# A Two-Helix Minibinder on a DUF2147 Domain

The target was a DUF2147 domain-containing protein from Acinetobacter, and the binder a 76-residue minibinder. These were the two sequences.

Target: MKFSCSLFVLSSLCAFSSFAATDPLVGKWKTIDDKTGYSLSDVMIEKDKNNSYKAVIVSTREIPGAVKIENCSKCDGIHKNQPIVGMTTLSHLQLDNAKDSTYSHGQFLDPFTGLRYDAYARLSNNGKHLRIRGTSTENGGGRNITWVKY

Starting binder: DYILRLLRRKYRIAKRNFRRSRRQLRRITRRIKRNPRISRRRRRRLRRKLKIVRKRYKVDKKFFYYFRDLLKDFAA

Computed backbone of the complex, before any changes:
């Protein structure tokens, strides 16, 4: 009777060895506009089942003294004139196998201009800054964006 | 670092603008408060100017504290 209970307890100890590591990219970030340096939106980064990342806009704000922009009037397709809050602004971003803290193959949609970019990103050593480099799919122009974890 | 240079430049501009608009706001407020002998016409003109300067001050204050706080984050 006493020996049967002990064997079941030992079996349970063997089953709990798996924890998912904390992902430094997952969480809340403030976006910083690369022309003005002002933060126009907050985003949430989540990881998909395909080991890719997406960022959804959770809030917006205006440049001080300007009118708040709430809808993507310059978007095409399903996002045309839709609320910016709830839009996926970054998708398909994947951890680079060859470089530490580097993420590639991303797709970035600017919710204020409707422009789309092929994107890669680098996470800072302290995990608080995400440097995103976009190349426009429409005109080939480059863009540098920094997000700050909060 | 491009972003850090951008933010430092924007902070310096924001600080100067905030100091300038804050001084102007204080000056106009003192004129209205400290001199009750101002004519009705002059008082109305100063109140209109005060409204414009207060709006500018609020904008400049938002920029200043935003860039100050953001730069602290990058410096930490």
């Amino acid at each position: 009777m006493k020996f049967s209970c002990s064997l079941f307890v030992l079996s349970s100890l063997c089953a709990f060895s798996s924890f998912a590591a904390t992902d430094p990219l997952v969480g809340k970030w403030k976006t910083i506009d690369d022309k003005t340096g002002y933060s126009l939106s907050d985003v949430m980064i989540e990881k998909d089942k395909n080991n890719s990342y997406k960022a959804v806009i959770v809030s917006t704000r205006e440049i001080p003294g300007a009118v708040k922009i709430e809808n993507c009037s310059k978007c095409d397709g399903i996002h045309k004139n839709q609320p910016i809050v709830g839009m996926t602004t970054l998708s398909h971003l994947q951890l680079d196998n060859a470089k530490d803290s580097t993420y590639s193959h991303g797709q970035f949609l600017d919710p204020f201009t409707g422009l789309r970019y092929d994107a890669y990103a680098r996470l800072s050593n302290n995990g608080k800054h995400l440097r995103i480099r976009g190349t426009s799919t429409e005109n080939g122009g480059g863009r540098n964006i920094t997000w700050v974890k909060y | 670092d491009y972003i850090l240079r951008l933010l430092r430049r924007k902070y310096r501009i924001a600080k100067r603008n905030f100091r300038r608009s804050r001084r102007q706001l204080r000056r106009i407020t003192r004129r209205i408060k400290r001199n009750p002998r101002i004519s009705r016409r002059r008082r109305r003109r100063l109140r209109r100017k005060l409204k414009i300067v207060r709006k500018r001050y609020k904008v400049d204050k938002k920029f200043f504290y935003y860039f100050r706080d953001l730069l602290k984050d990058f410096a930490a």

The site combined strands and loops. The target's strands supplied K30, I32, H129, R131, T146 and V148. Its loops supplied D34 through L40, E62 through G65, and K128.

The binder met this surface with two helices. Near the start of helix 1, I3 packed on the target's T146, L6 on D34 and L7 on G37, while D1, just ahead of the helix, formed a salt bridge with R131. On helix 2, V59, K62 and F63 lay against P64, Y66 and F67 covered the G37 loop, and L70 and F74 reached the strands, with F74 touching I32, H129, T146 and V148.

Everything here came from computation: nobody made these proteins or tested them, so each structure and each effect on binding is a prediction. Every design changed two residues of the template, meaning the best design so far.

## Helix 2, from the G37 loop to the strands

Scored F67L/L70F. Predicted verdict: a large loss, so the template stayed as it was. Before the swaps, F67 packed on the target's G37 and L70 on I32. Afterward the model no longer placed the binder with confidence, so there were no new contacts to compare. Leucine lacks the flat ring of phenylalanine, which may have mattered at 67, but the pair can't be separated.

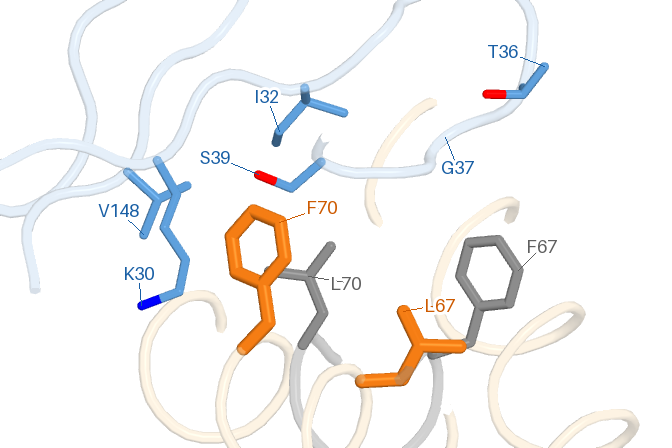
F67L and L70F near the target's K30, I32, T36, G37, S39 and V148, with old side chains in gray, new ones in orange and target residues in blue. The close-ups each come from a single predicted structure, whose polar contacts are dashed; the description keeps to bonds found in a majority of the models.

Next came F67V/F74Y, and its consequences for predicted binding were these: binding worsened, and the template stood. V67 lost steady contact with the target. Y74 still packed on the target's I32, H129 and V148 and added a backbone H-bond to H129, but T146 dropped away. Y66 also lost its packing and H-bond at G37. Valine is much smaller than phenylalanine, which probably left the loop less covered.

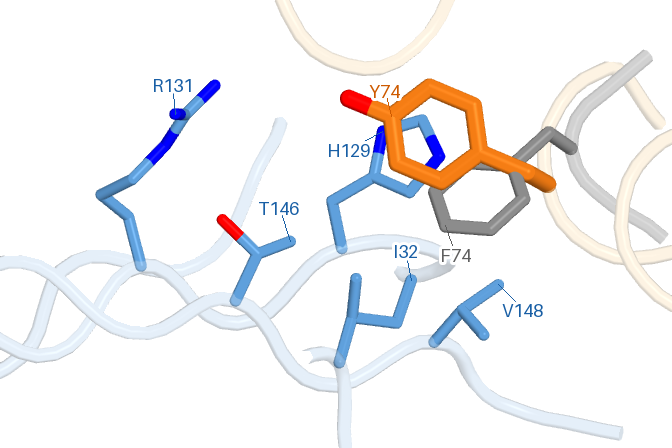
F74Y beside the target's I32, H129, R131, T146 and V148, with the old binder laid onto the new pose.

## The start of helix 1

For the D1V/L6N variant, the interface with the target was predicted to bind much worse, and the template was kept. D1 had held the target's R131 in a salt bridge; V1 touched nothing steadily. N6 made H-bonds to the backbone of D34 and K35, yet Y2 lost its own H-bond to D34's backbone. Valine carries no charge to pair with R131, a likely part of the cost, though L6N may have contributed.

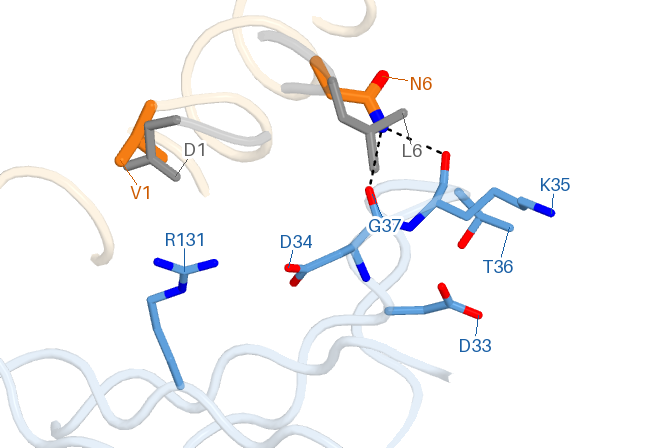
D1V and L6N near the target's D33, D34, K35, T36, G37 and R131.

Under L6V/V59L, predicted binding to the target was essentially unaffected, and the template did not change. V6 only grazed the target's loop from D34 to G37, while L59 stayed on P64 as V59 had. I3 picked up I32 and D34, but Y2 and Y66 lost H-bonds to the loop's backbone. Both swaps kept a hydrophobic side chain, which may be why so little changed.

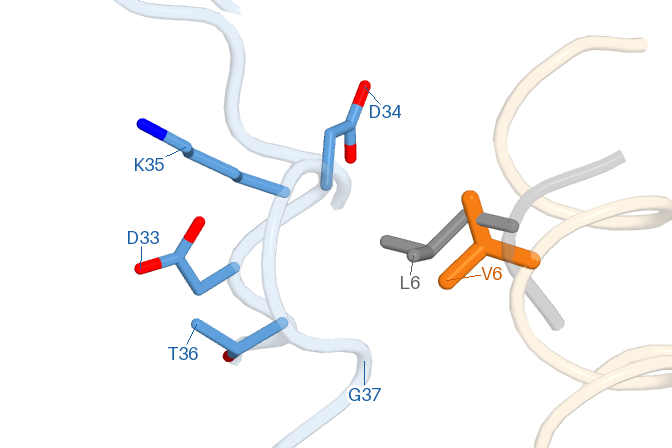
L6V near the target's D33, D34, K35, T36 and G37.

## Positions 3 and 74, against the strands

Scored I3V/F74M. Predicted verdict: neutral, with the template unchanged. V3 kept T146 and added the target's I145. M74 held only H129, where F74 had also covered I32, T146 and V148, and D73 lost its H-bond to H129. On contacts alone a drop would have seemed likely, and nothing in the interface explains why none was predicted.

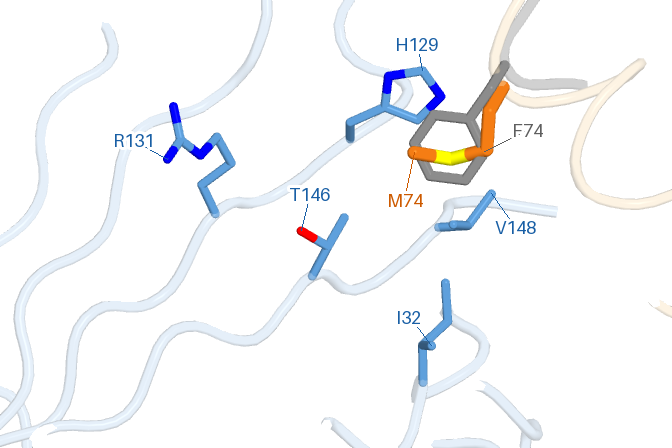
F74M beside the target's I32, H129, R131, T146 and V148.

I3L/F74Y followed, with these consequences for predicted binding: binding improved, and this design became the new template. L3 packed on the target's I32, D34 and T146, where I3 had met only T146. Y74 packed on H129 and V148, made a backbone H-bond to H129 and gained an H-bond to R131. Tyrosine adds a hydroxyl to phenylalanine's ring, which fits the new bond to R131. Credit belongs to the pair, since neither swap was tried alone.

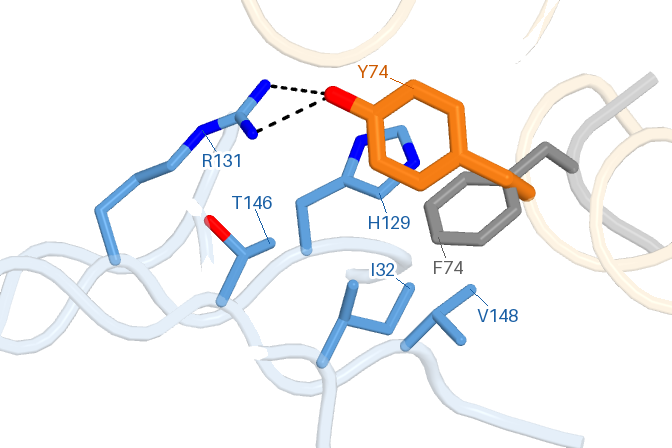
F74Y beside the target's I32, H129, R131, T146 and V148, with the old binder laid onto the new pose.

For the Y74N/A76I variant, the interface with the target was predicted to bind far worse, and the template held. Y74 had been anchored at the target's H129, V148 and R131, while A76, in the tail after helix 2, only brushed K128. No trustworthy placement came out for the new pair. Asparagine is small and has no aromatic ring, so it probably could not fill Y74's place, though A76I may have added to the damage.

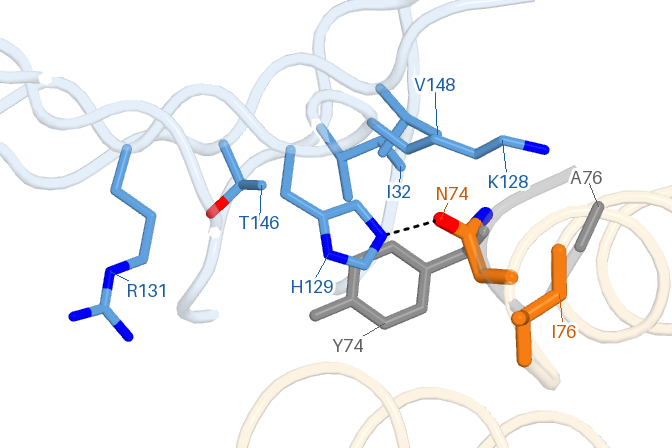
Y74N and A76I near the target's I32, K128, H129, R131, T146 and V148.

Under K58R/Y74F, predicted binding to the target was worse, and the template remained. Residue 58 had no steady contact before or after. F74 kept the backbone H-bond to H129 and the packing on H129 and V148, but the H-bond to R131 was gone. D73 also stopped packing on the target's K30. The missing hydroxyl is the likeliest reason, given that K58 sat away from the target.

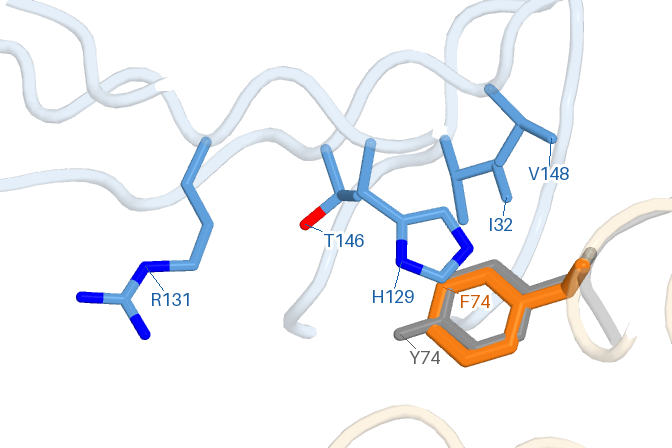
Y74F beside the target's I32, H129, R131, T146 and V148.

## Both helices around the G37 loop

Scored L3A/L6F. Predicted verdict: a large loss, leaving the template in place. L3 had packed on the target's I32, D34 and T146, and L6 had only skimmed the loop from D34 to G37. The new design had no reliable pose. Alanine offers far less hydrophobic surface than leucine, a plausible cause at position 3, but L6F was changed at the same time.

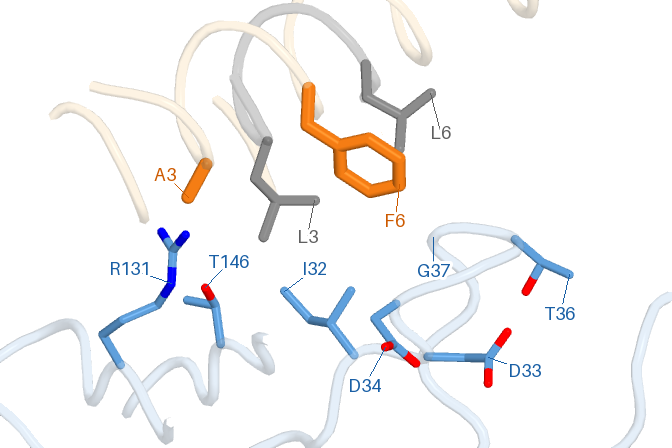
L3A and L6F near the target's I32, D33, D34, T36, G37, R131 and T146.

V59L/Y74H came next, with these consequences for predicted binding: binding worsened, and the template carried on. L59 shifted from the target's G65 to P64. H74 kept its backbone H-bond and its packing at H129 but lost V148 and R131. Since V59L had already appeared in a neutral design, on an earlier template, suspicion leans toward Y74H; histidine is more polar than tyrosine and may suit V148 less well.

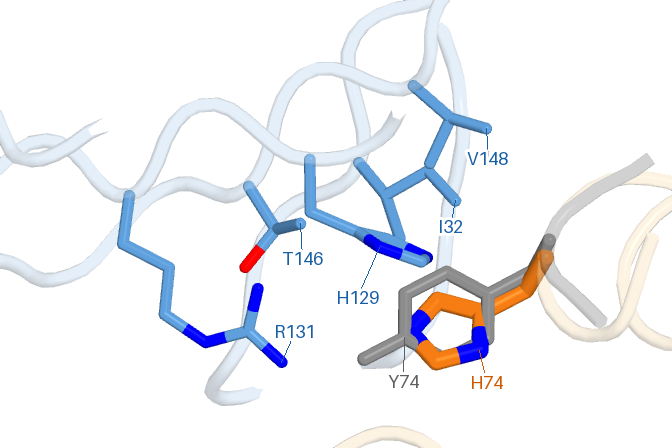
Y74H beside the target's I32, H129, R131, T146 and V148.

For the L6F/F67M variant, the interface with the target was predicted to bind much worse, and the template stayed. F6 actually gained packing, on the target's T36 and G37. M67, though, lost the steady contact F67 had made with Y38, and Y66 left Y38 as well. The larger ring at position 6 may have pushed its neighbors out of place, but F67M could equally be to blame.

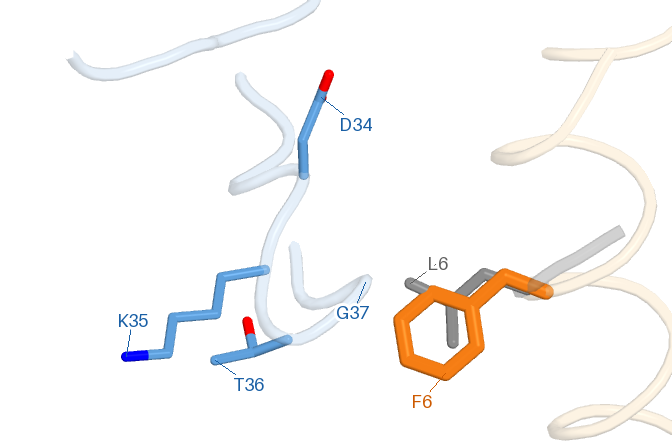
L6F near the target's D34, K35, T36 and G37.

Under F63V/F67H, predicted binding to the target was worse, and the template was retained. F63 had packed on the target's Y38, I63 and P64; V63 kept only P64. H67 merely grazed Y38, which F67 had packed against. V59 and K62 also lost their contacts with G65 and P64. Valine's smaller side chain probably covered less of this patch, with an unknown share due to H67.

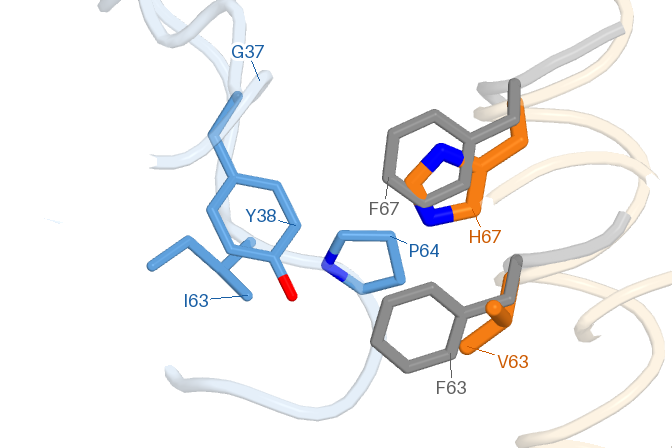
F63V and F67H near the target's G37, Y38, I63 and P64.

Scored L3N/L6A. Predicted verdict: a large loss, and no change of template. L3's packing on the target's I32, D34 and T146 was at stake, along with L6's light touch on the loop. The prediction gave no dependable pose to read. Asparagine is polar where leucine is hydrophobic, a poor match for I32, though L6A leaves the blame shared.

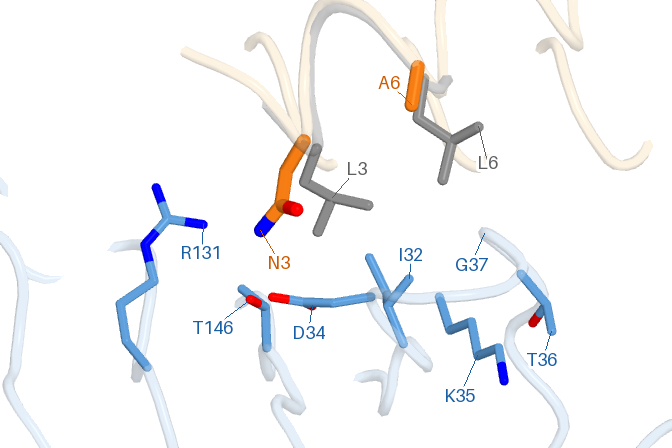
L3N and L6A near the target's I32, D34, K35, T36, G37, R131 and T146, with the variant laid onto the earlier design's pose.

Y2K/L7V was the following design, with these consequences for predicted binding: binding worsened greatly, and the template was untouched. Y2 had only grazed the target's D34 and K35, and K2 made no steady contact. V7 lost the packing on G37 that L7 had provided. L6 and K10 moved onto G37, but V59, K62 and F63 each lost a contact. Valine is shorter than leucine and may not have reached G37; Y2K's share is unknown.

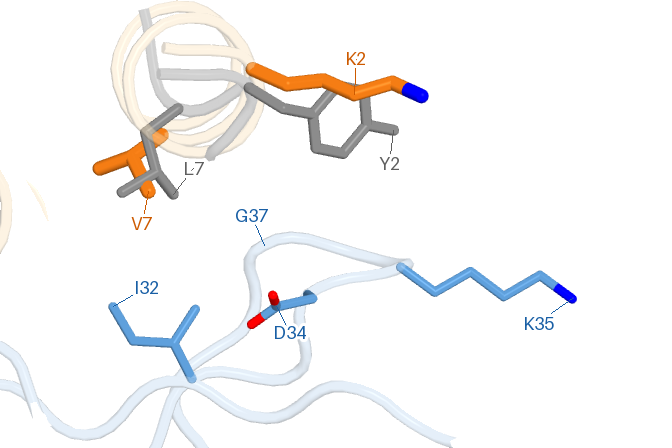
Y2K and L7V near the target's I32, D34, K35 and G37.

For the F63Q/F67R variant, the interface with the target was predicted to bind worse, and the template persisted. Q63 kept P64 but lost the target's Y38 and I63. R67 stayed on Y38 and added an H-bond to G37's backbone, and K62 formed a salt bridge with E62. These polar gains did not make up the difference, perhaps because glutamine is a weaker hydrophobic partner for I63.

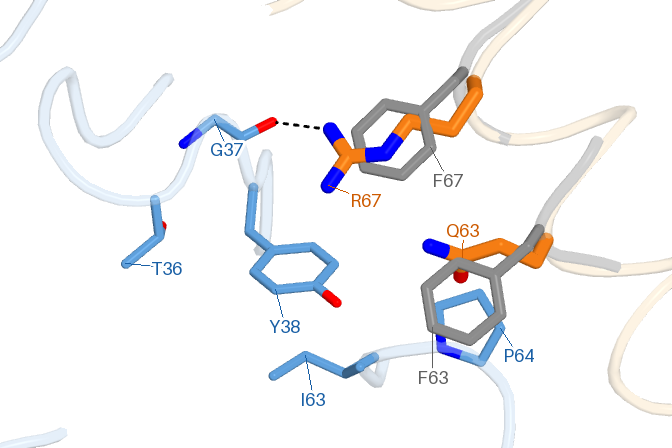
F63Q and F67R near the target's T36, G37, Y38, I63 and P64.

## The middle and end of helix 2

Under Y66F/L70T, predicted binding to the target was better, and this design became the new template. F66 gave up the H-bond to S39's backbone and the contact with R61, kept the target's Y38 and P64, and gained L40. T70 stayed on I32 but left S39, while Y74 gained I32. Without its hydroxyl, the ring at 66 is more hydrophobic, which may suit L40. How much L70T contributed can't be told.

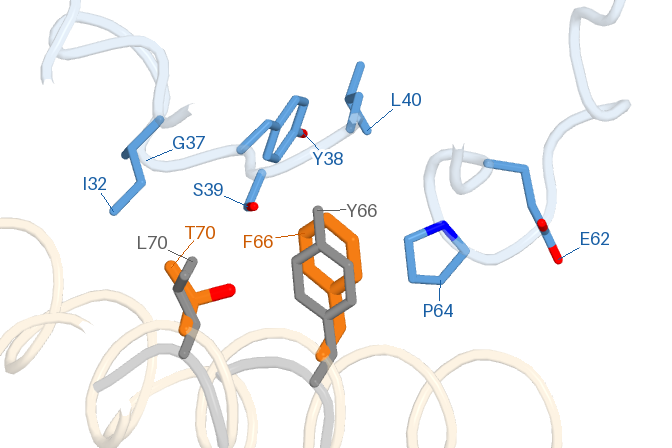
Y66F and L70T near the target's I32, G37, Y38, S39, L40, E62 and P64.

Scored L6V/L7F. Predicted verdict: a large loss, with the template kept. F7 held G37 and added the target's I32, while V6 barely met D34. Meanwhile L3 lost I32, and Y74 lost both I32 and V148. Phenylalanine is bulkier than leucine and may have crowded L3 and Y74 off the strands. L6V had been neutral in an earlier design, which points toward L7F without proving it.

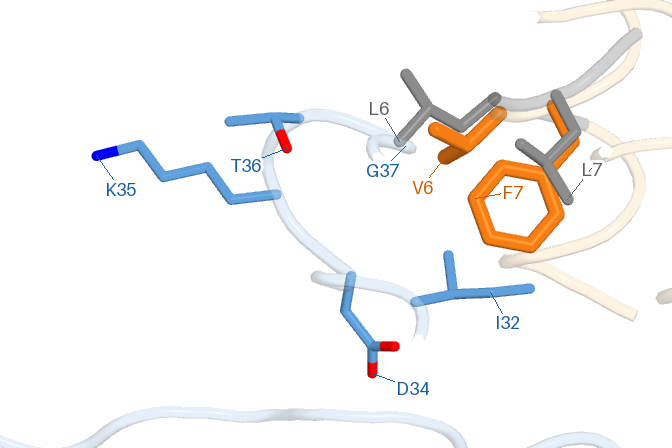
L6V and L7F near the target's I32, D34, K35, T36 and G37.

R48K/F63M was then tried, with these consequences for predicted binding: binding held about level, and the template did not move. Residue 48 had no steady contact either way. M63 kept the target's P64 but lost I63, while F67 gained G37. Methionine is also large and hydrophobic, which may be why it could stand in for phenylalanine.

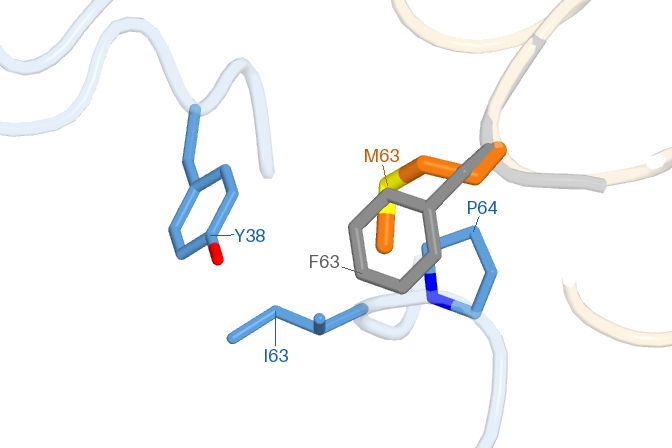
F63M near the target's Y38, I63 and P64.

For the R37N/F66E variant, the interface with the target was predicted to bind worse, and the template stood. Residue 37, in the loop between the helices, made no steady contact before or after. E66 kept P64 but lost the target's Y38 and L40. K62 gained a salt bridge with E62, and F63 regained Y38, yet the balance was still unfavorable. A charged side chain is a poor match for L40, the likeliest reason.

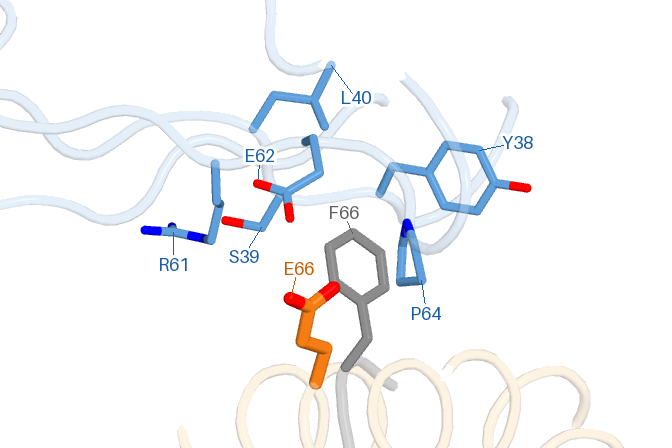
F66E near the target's Y38, S39, L40, R61, E62 and P64.

## What this target wants from a binder

The best design overall was the one made by Y66F/L70T. It carried I3L, F74Y, Y66F and L70T, and its predicted binding was far better than the start's.

Final binder: DYLLRLLRRKYRIAKRNFRRSRRQLRRITRRIKRNPRISRRRRRRLRRKLKIVRKRYKVDKKFFYFFRDTLKDYAA

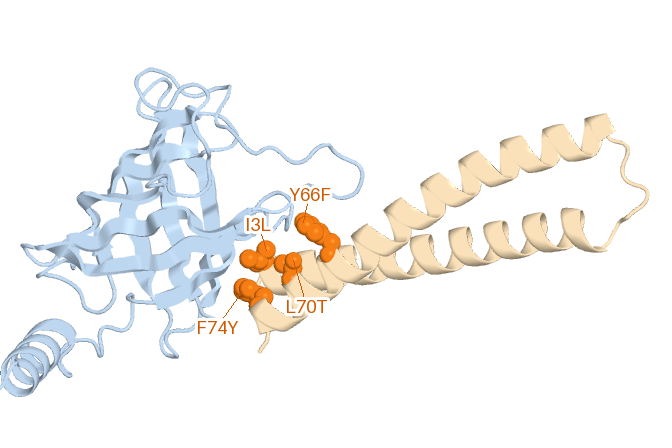
The whole final complex, with the target in pale blue, the binder in pale orange and the side chains that differ from the start as orange spheres.

The predictions favor a hydrophobic core flanked by a few polar contacts. Position 74 did best with tyrosine, which packs by the strands and bonds to R131; phenylalanine, histidine and asparagine all fell short of it, though each came with a second swap. Position 3 favors leucine over I32, D34 and T146. Alanine and asparagine there went with large losses, always alongside a change at L6.

Around the loops, F67 is best left alone: leucine, valine, methionine, histidine and arginine all appeared in weaker designs, never by themselves. L7 also looks worth keeping, since neither valine nor phenylalanine did well in its place. Position 66 wants an aromatic residue against Y38, L40 and P64, not a charge. Position 63 wants a large hydrophobic one, and methionine served about as well as phenylalanine.

Acids suit the edges, where D1 pairs with R131 and D73 with K30, though D73 was never varied and D1 only once, together with L6N. The main things to avoid are small or polar replacements in the hydrophobic core, and extra bulk at positions 6 and 7. A new H-bond or salt bridge did not reliably make up for lost packing.